The target is an acetyltransferase family protein from Carnobacterium.

Target sequence: MQKEFRKMVYNDLPAIKKYKEEFIKSEENMDGTGGLSAAVNIEEWFCRSVENENENSISDKLVPAIQYIYIDHSTNKIIGMLQLRLKLNQYLTSIGGHIGYSINPTERKKGYGKQMLKQALIEAKKQGLEKVLLTCDSDNQGSRKIIESNRGILEETIFNEERAKTINRYWIYLE

Starting binder sequence: MEDEIVKKYVDKFSKFLKENEFTGSLSAKAELLVEIMDDRGFPLKQTKIAVEIFTEEVKKANQ

Predicted complex (target, then binder):
Amino acid sequence: MQKEFRKMVYNDLPAIKKYKEEFIKSEENMDGTGGLSAAVNIEEWFCRSVENENENSISDKLVPAIQYIYIDHSTNKIIGMLQLRLKLNQYLTSIGGHIGYSINPTERKKGYGKQMLKQALIEAKKQGLEKVLLTCDSDNQGSRKIIESNRGILEETIFNEERAKTINRYWIYLE
Amino acid sequence: MEDEIVKKYVDKFSKFLKENEFTGSLSAKAELLVEIMDDRGFPLKQTKIAVEIFTEEVKKANQ
């Protein structure tokens, strides 16, 4: 009701900047944000993200992707950000998947990850996807619960040598 | 030690850019590097170091 999952728009940039600042304070990575932590000019980051929605605009990106936000209108605070990748390249097929996302450090453990993923699956179906690949570290109980609660089916567990962690690969079949 | 792991990643990324003939500003490439590292689960400390190394290498190549 007061929370909305949608594509970001230009006027969201002040709230997006505050979202970035929370992750910098917490010293955590910002999955699902198209490299927002490295953005020197947030307006340029925004424009590049919008351009990357279409294949004909992929001059600096590998696959087309859409940048979403999950926003609480009562506080004008972004609860989470999610990137939906419309295609899989070789890396995304093995580890990255269709969806990367993050939850504001101040908004965790409130069920928002599950809610946001549910909304993203509706959007993925609208984009013409029949199934989406998601991955998480095998020991990440929060991410596993979010994916499994959204009907994720574990396909495979693989070893990620780069971080010395096992990765669970899930498919969610869209209805 | 962390710098060594991160340096290997930056080298891999630079090779990737060349092999795929990526064009774009330094900012666009830095954003892509961080996007890839975030997706692979690297912590913010390492992605910051990666951007510093990558940026310095581009500056040296332009000298």

Every structure and every judgment about binding here comes from computation, not from experiment.

## Trial 1: Positions 22, 39 and 42

F22K+D39W+F42T ranks far worse than the starting design, which remains the parent, the best design so far. In the parent, loop residue Phe22 rests against target Lys61 and Leu62, Asp39 in helix 2 forms a salt bridge with target Arg85, and loop residue Phe42 makes a backbone hydrogen bond to target Asn29. The variant cannot be placed reliably on the target, so its contacts are unknown and no single mutation can be blamed.

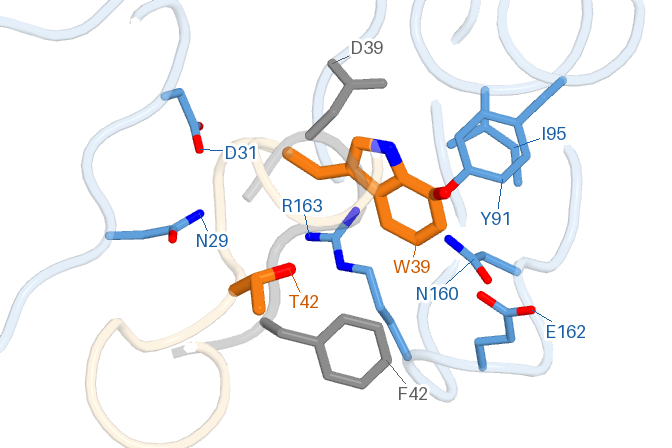
D39W and F42T near target Asn29, Tyr91 and Arg163, with old side chains gray, new ones orange and target residues blue. Only one of the repeated predictions is pictured each time, with dashes for its possible hydrogen bonds; the text counts only contacts that most of the models share.

## Trial 2: Positions 30, 38 and 40

A30N+D38S+R40Y, all in helix 2, is predicted to be beneficial and becomes the parent. Tyr40 gives up the arginine's salt bridge to target Glu162 but lies against Ile95 as well as Tyr91. Ser38 trades the aspartate's contacts with target Asn29 and Met30 for a hydrogen bond to Asp31, and binder Asp39 no longer sits close to that like charge. Residue 30 only grazes the target either way. Aromatic packing and reduced repulsion are both plausible explanations, which this trial cannot separate.

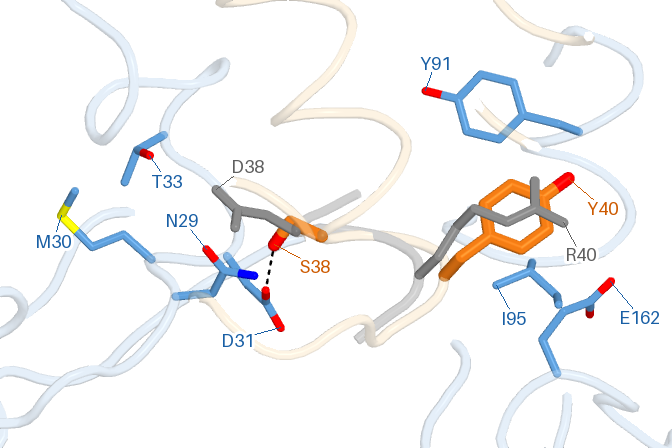
R40Y and D38S, with target Asn29, Asp31, Tyr91, Ile95 and Glu162.

## Trial 3: Position 5

I5M is predicted to be neutral, so the parent stays. In helix 1, isoleucine and methionine alike only brush target Glu162. Binder Tyr40 gains contact with that glutamate, to no evident benefit.

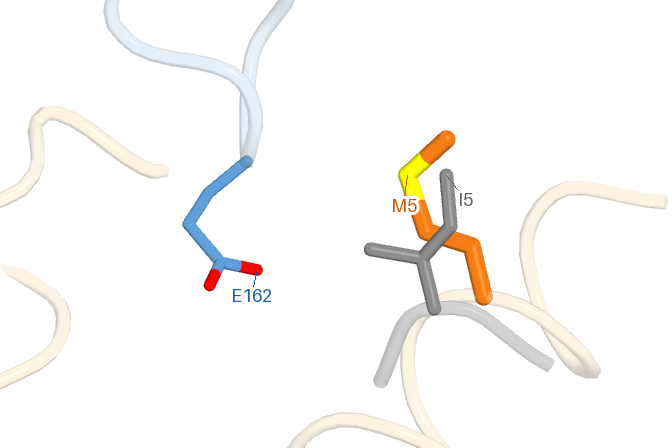
I5M beside target Glu162.

## Trial 4: Position 40

Y40K is predicted to be strongly deleterious and is dropped. Lysine makes backbone hydrogen bonds to target Asn160 and Arg163 but loses the tyrosine's packing against Tyr91 and Ile95. Binder Ile36 and Asp39 also lose touch with target Tyr91, although binder Phe16 now reaches it. This patch appears to suit a broad aromatic ring better than a flexible, charged chain.

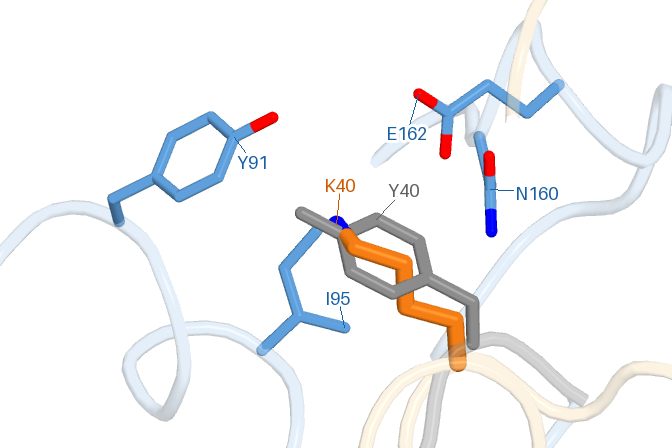
Y40K among target Tyr91, Ile95, Asn160 and Glu162.

## Trial 5: Position 9

Y9M ranks better and is carried forward. Both side chains reach from helix 1 to target Glu162, so the new contacts lie elsewhere: binder Tyr40 meets the same glutamate, and Thr47 in helix 3 hydrogen-bonds to target Asn29. The slimmer methionine may let the binder settle differently, though the contact at position 9 does not itself explain the gain.

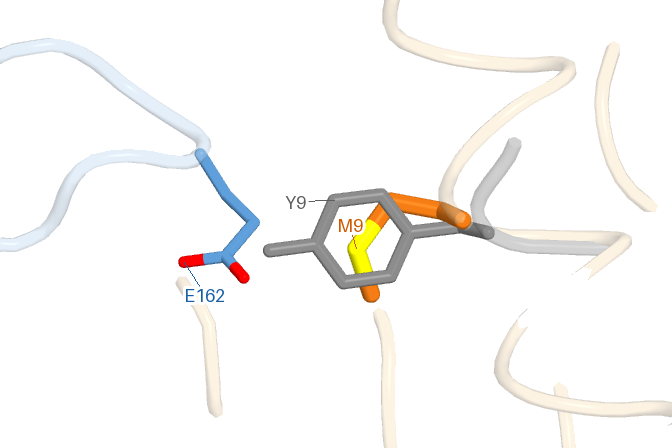
Y9M beside target Glu162.

## Trial 6: Positions 15, 20 and 27

K15A+N20I+S27N ranks level with the parent and is not kept. In helix 1, residue 15 has no lasting target contact, while Ile20 leans on target Lys61 and Leu62, where asparagine scarcely reached Leu62. In helix 2, Asn27 meets target Val40 in place of serine's faint contact with Arg48, and binder Glu31 loses target Gly35. Added contacts do not automatically improve a design.

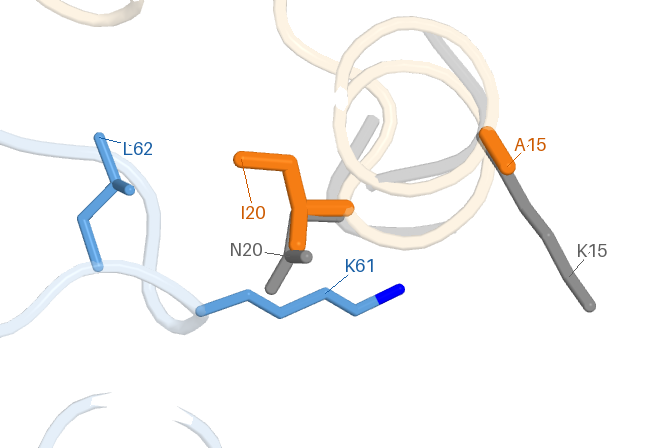
N20I and K15A, with target Lys61 and Leu62.

## Trial 7: Positions 12, 31 and 43

With K12H+E31T+P43S the design ranks far worse, and the parent stands. His12 in helix 1 reduces a salt bridge with target Glu162 to a hydrogen bond. Thr31 in helix 2 still touches target Gly35 and Ala38 but loses Trp45 and the salt bridge to Arg48. Loop residue 43 stays at the fringe of target Asn29. The lost charge pairs are a likely cause, though removing proline could also loosen the loop.

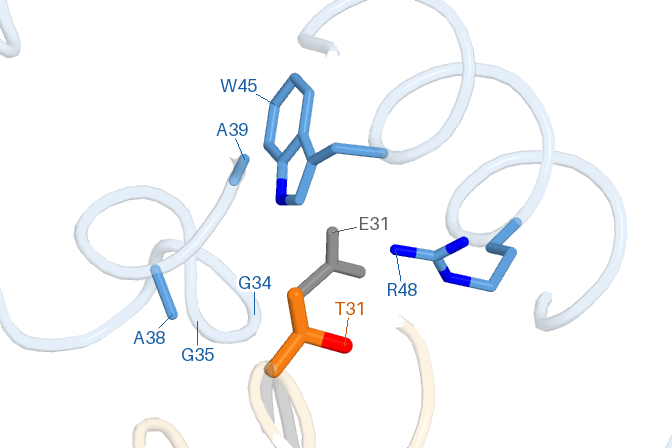
E31T, with target Gly35, Ala38, Trp45 and Arg48.

## Trial 8: Position 31

E31D is predicted to be deleterious and is set aside. Aspartate keeps the salt bridge to target Arg48 but, being one methylene shorter, loses contact with Gly35, Ala38 and Trp45. Binder Phe16 also leaves target Leu62, and new hydrogen bonds from binder Ser27 to target Glu44 and Arg48 do not compensate. Charge alone seems insufficient here, since glutamate's length also supplies packing.

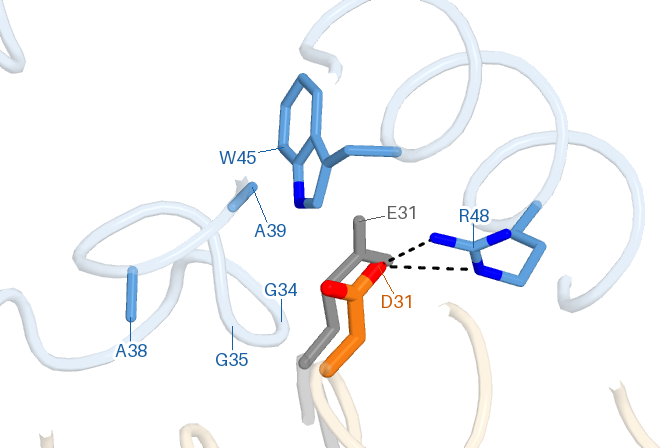
E31D, with target Gly35, Ala38, Trp45 and Arg48.

## Trial 9: Position 2

E2D leaves the ranking essentially unchanged and is not adopted. Neither acid at this helix 1 position makes a persistent target contact. The shortening that was costly at position 31 is tolerated here, presumably because there is no interface packing to lose.

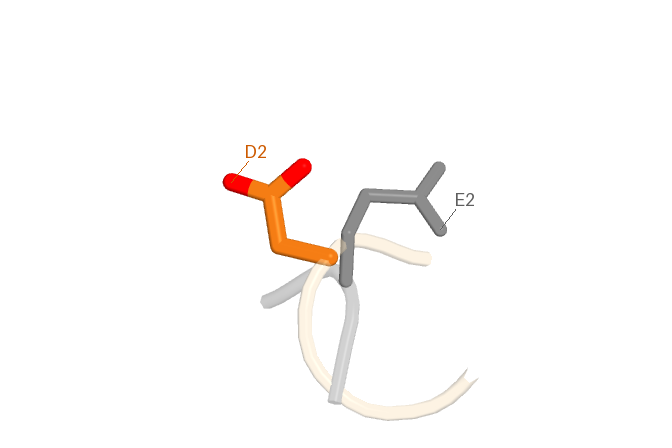
E2D, with no target residue near enough to draw.

## Trial 10: Positions 34, 36 and 44

V34S+I36Q+L44V is predicted to be neutral, and the parent is retained. In helix 2, Ser34 exchanges valine's packing against target Gly35 and Ala38 for a hydrogen bond to Ser37, while Gln36 meets target Tyr91 as isoleucine did. Val44 in helix 3 keeps leucine's contacts with target Glu27, Glu28 and Asn29. These sites seem tolerant, although gains and losses could be cancelling.

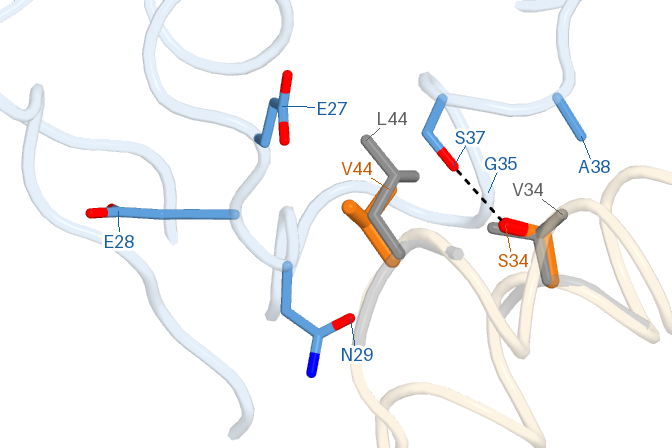
L44V and V34S, with target Glu27, Glu28, Asn29, Gly35, Ser37 and Ala38.

## Trial 11: Positions 16, 41 and 42

F16H+G41L+F42K ranks far worse and is discarded. In the parent, Phe16 in helix 1 lies against target Leu62. In the loop after helix 2, Gly41 makes a backbone hydrogen bond to target Arg163, and Phe42 makes one to target Asn29 while resting against Glu162 and Arg163. The variant has no dependable modelled placement. Losing the phenylalanines' hydrophobic surface or the glycine's flexibility could be responsible.

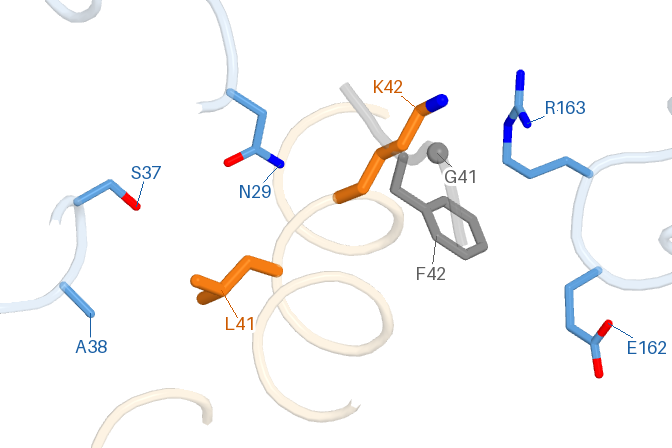
F42K and G41L, laid onto the parent's pose, near target Asn29, Glu162 and Arg163.

## Trial 12: Positions 20, 34 and 47

N20I+V34A+T47I is predicted to be beneficial and gives the new parent. Ile20 again engages target Lys61 and Leu62, whereas Ala34 only skims target Gly35 and Ala38, where valine sat snugly. Ile47 replaces a hydrogen bond to target Asn29 with packing. That asparagine gains a hydrogen bond from binder Ser38 and loses one from Phe42, and binder Leu44 reaches target Ile24. Since N20I also appeared in a neutral combination, the rearrangement around target Asn29 may matter, but no mutation is isolated.

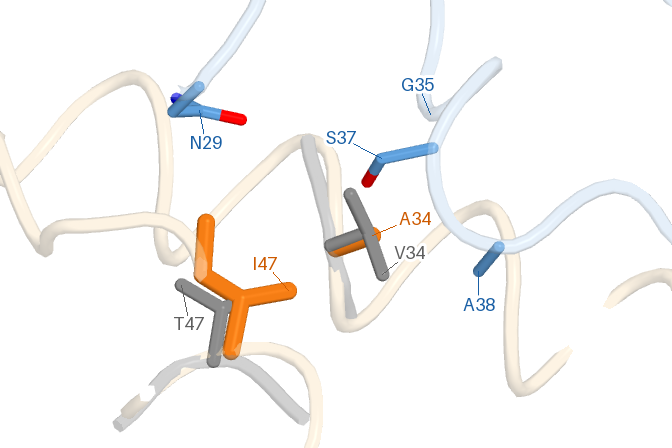
V34A and T47I, with target Asn29, Gly35, Ser37 and Ala38.

## Trial 13: Position 41

G41E ranks worse and is not carried forward. The backbone hydrogen bond to target Arg163 survives, but the new carboxylate lies against target Asp137, a like charge. Hydrogen bonds from binder Ser38 to target Asp31 and from binder Asp39 to target Tyr91 disappear. Repulsion probably contributes, and added bulk may disturb the loop, which would also fit the leucine variant in trial 11.

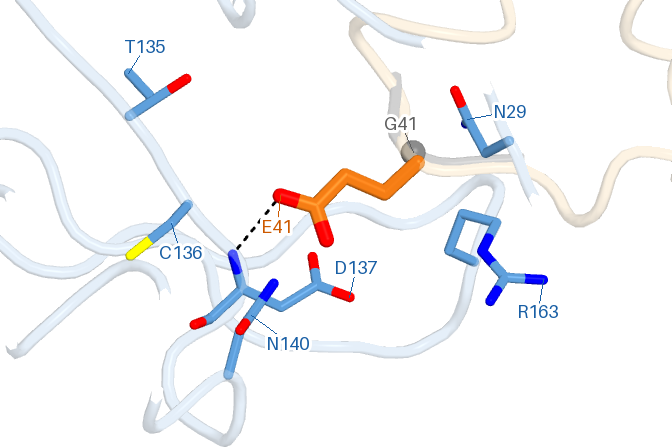
G41E, with target Asn29, Asp137, Asn140 and Arg163.

## Trial 14: Positions 15, 27 and 43

The prediction for K15A+S27N+P43S is neutral, leaving the parent in place. Asn27 hydrogen-bonds to target Glu44, which serine only grazed. Residue 15 still has no stable partner, and residue 43 remains marginal to target Asn29. A hydrogen bond at the rim may add little because water can supply a similar one.

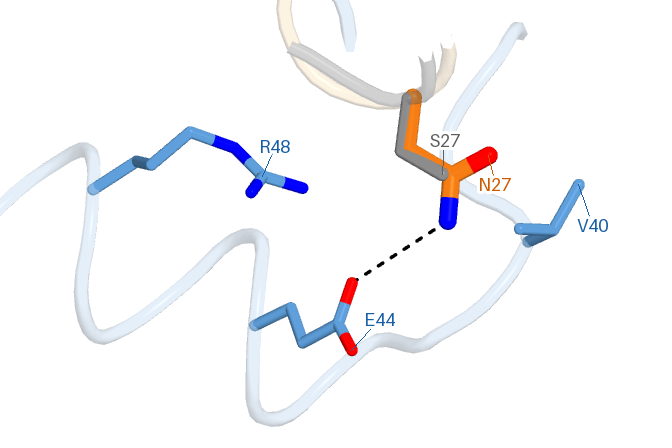
S27N, with target Val40, Glu44 and Arg48.

## Trial 15: Positions 5, 22 and 27

I5M+F22Y+S27N ranks about the same as the parent and is not kept. Met5 reaches target Arg163, where isoleucine only brushed Glu162, and Asn27 again bonds to target Glu44. Tyr22 preserves phenylalanine's contact with target Leu62, suggesting that either ring serves.

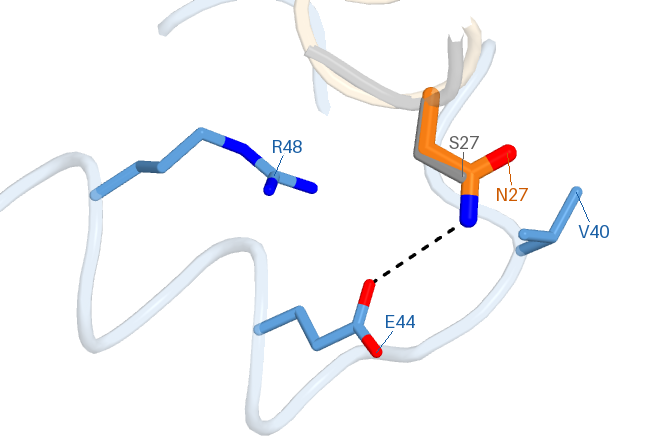
S27N near target Val40, Glu44 and Arg48.

## Trial 16: Positions 35, 39 and 44

E35A+D39K+L44I is predicted to be strongly deleterious, so the parent stays. Lys39 puts a positive charge beside target Arg85, where aspartate formed a salt bridge, and loses the hydrogen bond to target Tyr91. Ile44 meets target Phe23 and Met30 instead of Ile24, Glu27, Glu28 and Asn29, and binder Ser38 loses its hydrogen bonds to the target. Residue 35 in helix 2 touches target Gly34 either way. The charge reversal is the likeliest cause, though it is not tested alone.

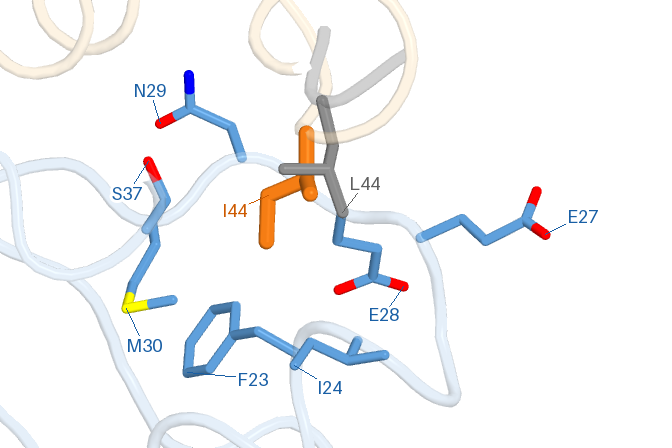
L44I, with target Phe23, Ile24, Glu27, Glu28, Asn29 and Met30.

## Trial 17: Position 5

I5M, now on the current parent, is again predicted to be neutral and is not adopted. Methionine swaps a glancing contact with target Glu162 for packing against Arg163, which apparently contributes little.

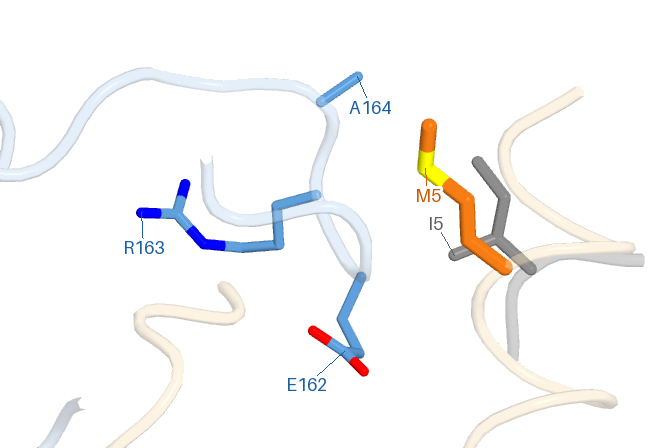
I5M, with target Glu162, Arg163 and Ala164.

## Trial 18: Positions 9, 22 and 38

M9K+F22Y+S38D ranks on a par with the parent and does not replace it. Lys9 keeps the contact with target Glu162 and adds a salt bridge, while Tyr22 stays against target Leu62. Asp38 bonds to the backbone of target Met30, replacing serine's bonds to Asn29 and Asp31. Binder Asp39 again approaches the like charge of target Asp31, and binder Leu44 and Ile47 lose target Asn29. These gains and losses may offset each other.

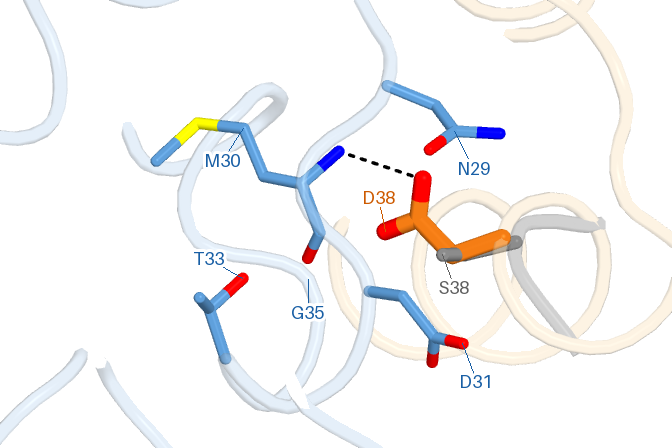
S38D, with target Asn29, Met30 and Asp31.

## The best design

The best design comes from trial 12 and carries Y9M+N20I+A30N+V34A+D38S+R40Y+T47I. It ranks far better than the start, and its interface is predicted with confidence.

Final binder sequence: MEDEIVKKMVDKFSKFLKEIEFTGSLSAKNELLAEIMSDYGFPLKQIKIAVEIFTEEVKKANQ

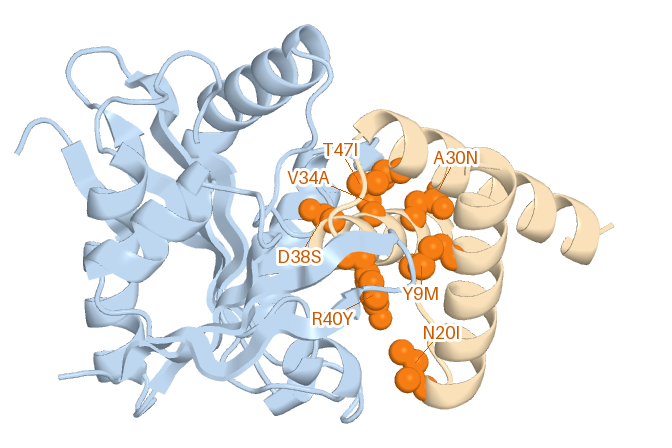
The whole final complex, with the target pale blue, the binder pale orange and side chains that differ from the start as orange spheres.

## What this target wants from a binder

The predictions favor an interface built on helix 2 and the loop after it. Single mutations give the clearest evidence. Position 31 prefers glutamate, long enough to touch target Trp45 while pairing with Arg48. Position 40 strongly prefers tyrosine to lysine near target Ile95 and Tyr91. Position 41 does better as glycine than as an acid facing target Asp137. In helix 1, position 9 prefers methionine to tyrosine beside target Glu162, and the similarly flexible lysine may also serve.

Combined mutations support other preferences less directly: Asp39 paired with target Arg85, Lys12 paired with target Glu162, and Phe42 against target Glu162 and Arg163. The favored design also gathers hydrophobic Phe16, Ile20 and Phe22 around target Leu62, and surrounds target Asn29 with polar Ser38 and aliphatic Leu44 and Ile47, though some substitutions at 22, 38 and 44 are tolerated.

The predictions argue against shortening binder Glu31, placing lysine at 39 or 40, adding a bulky side chain at 41, or replacing Phe42 with a polar residue. The changes tried at peripheral binder positions 2, 5, 15 and 27 bring no predicted benefit, even when they add a contact.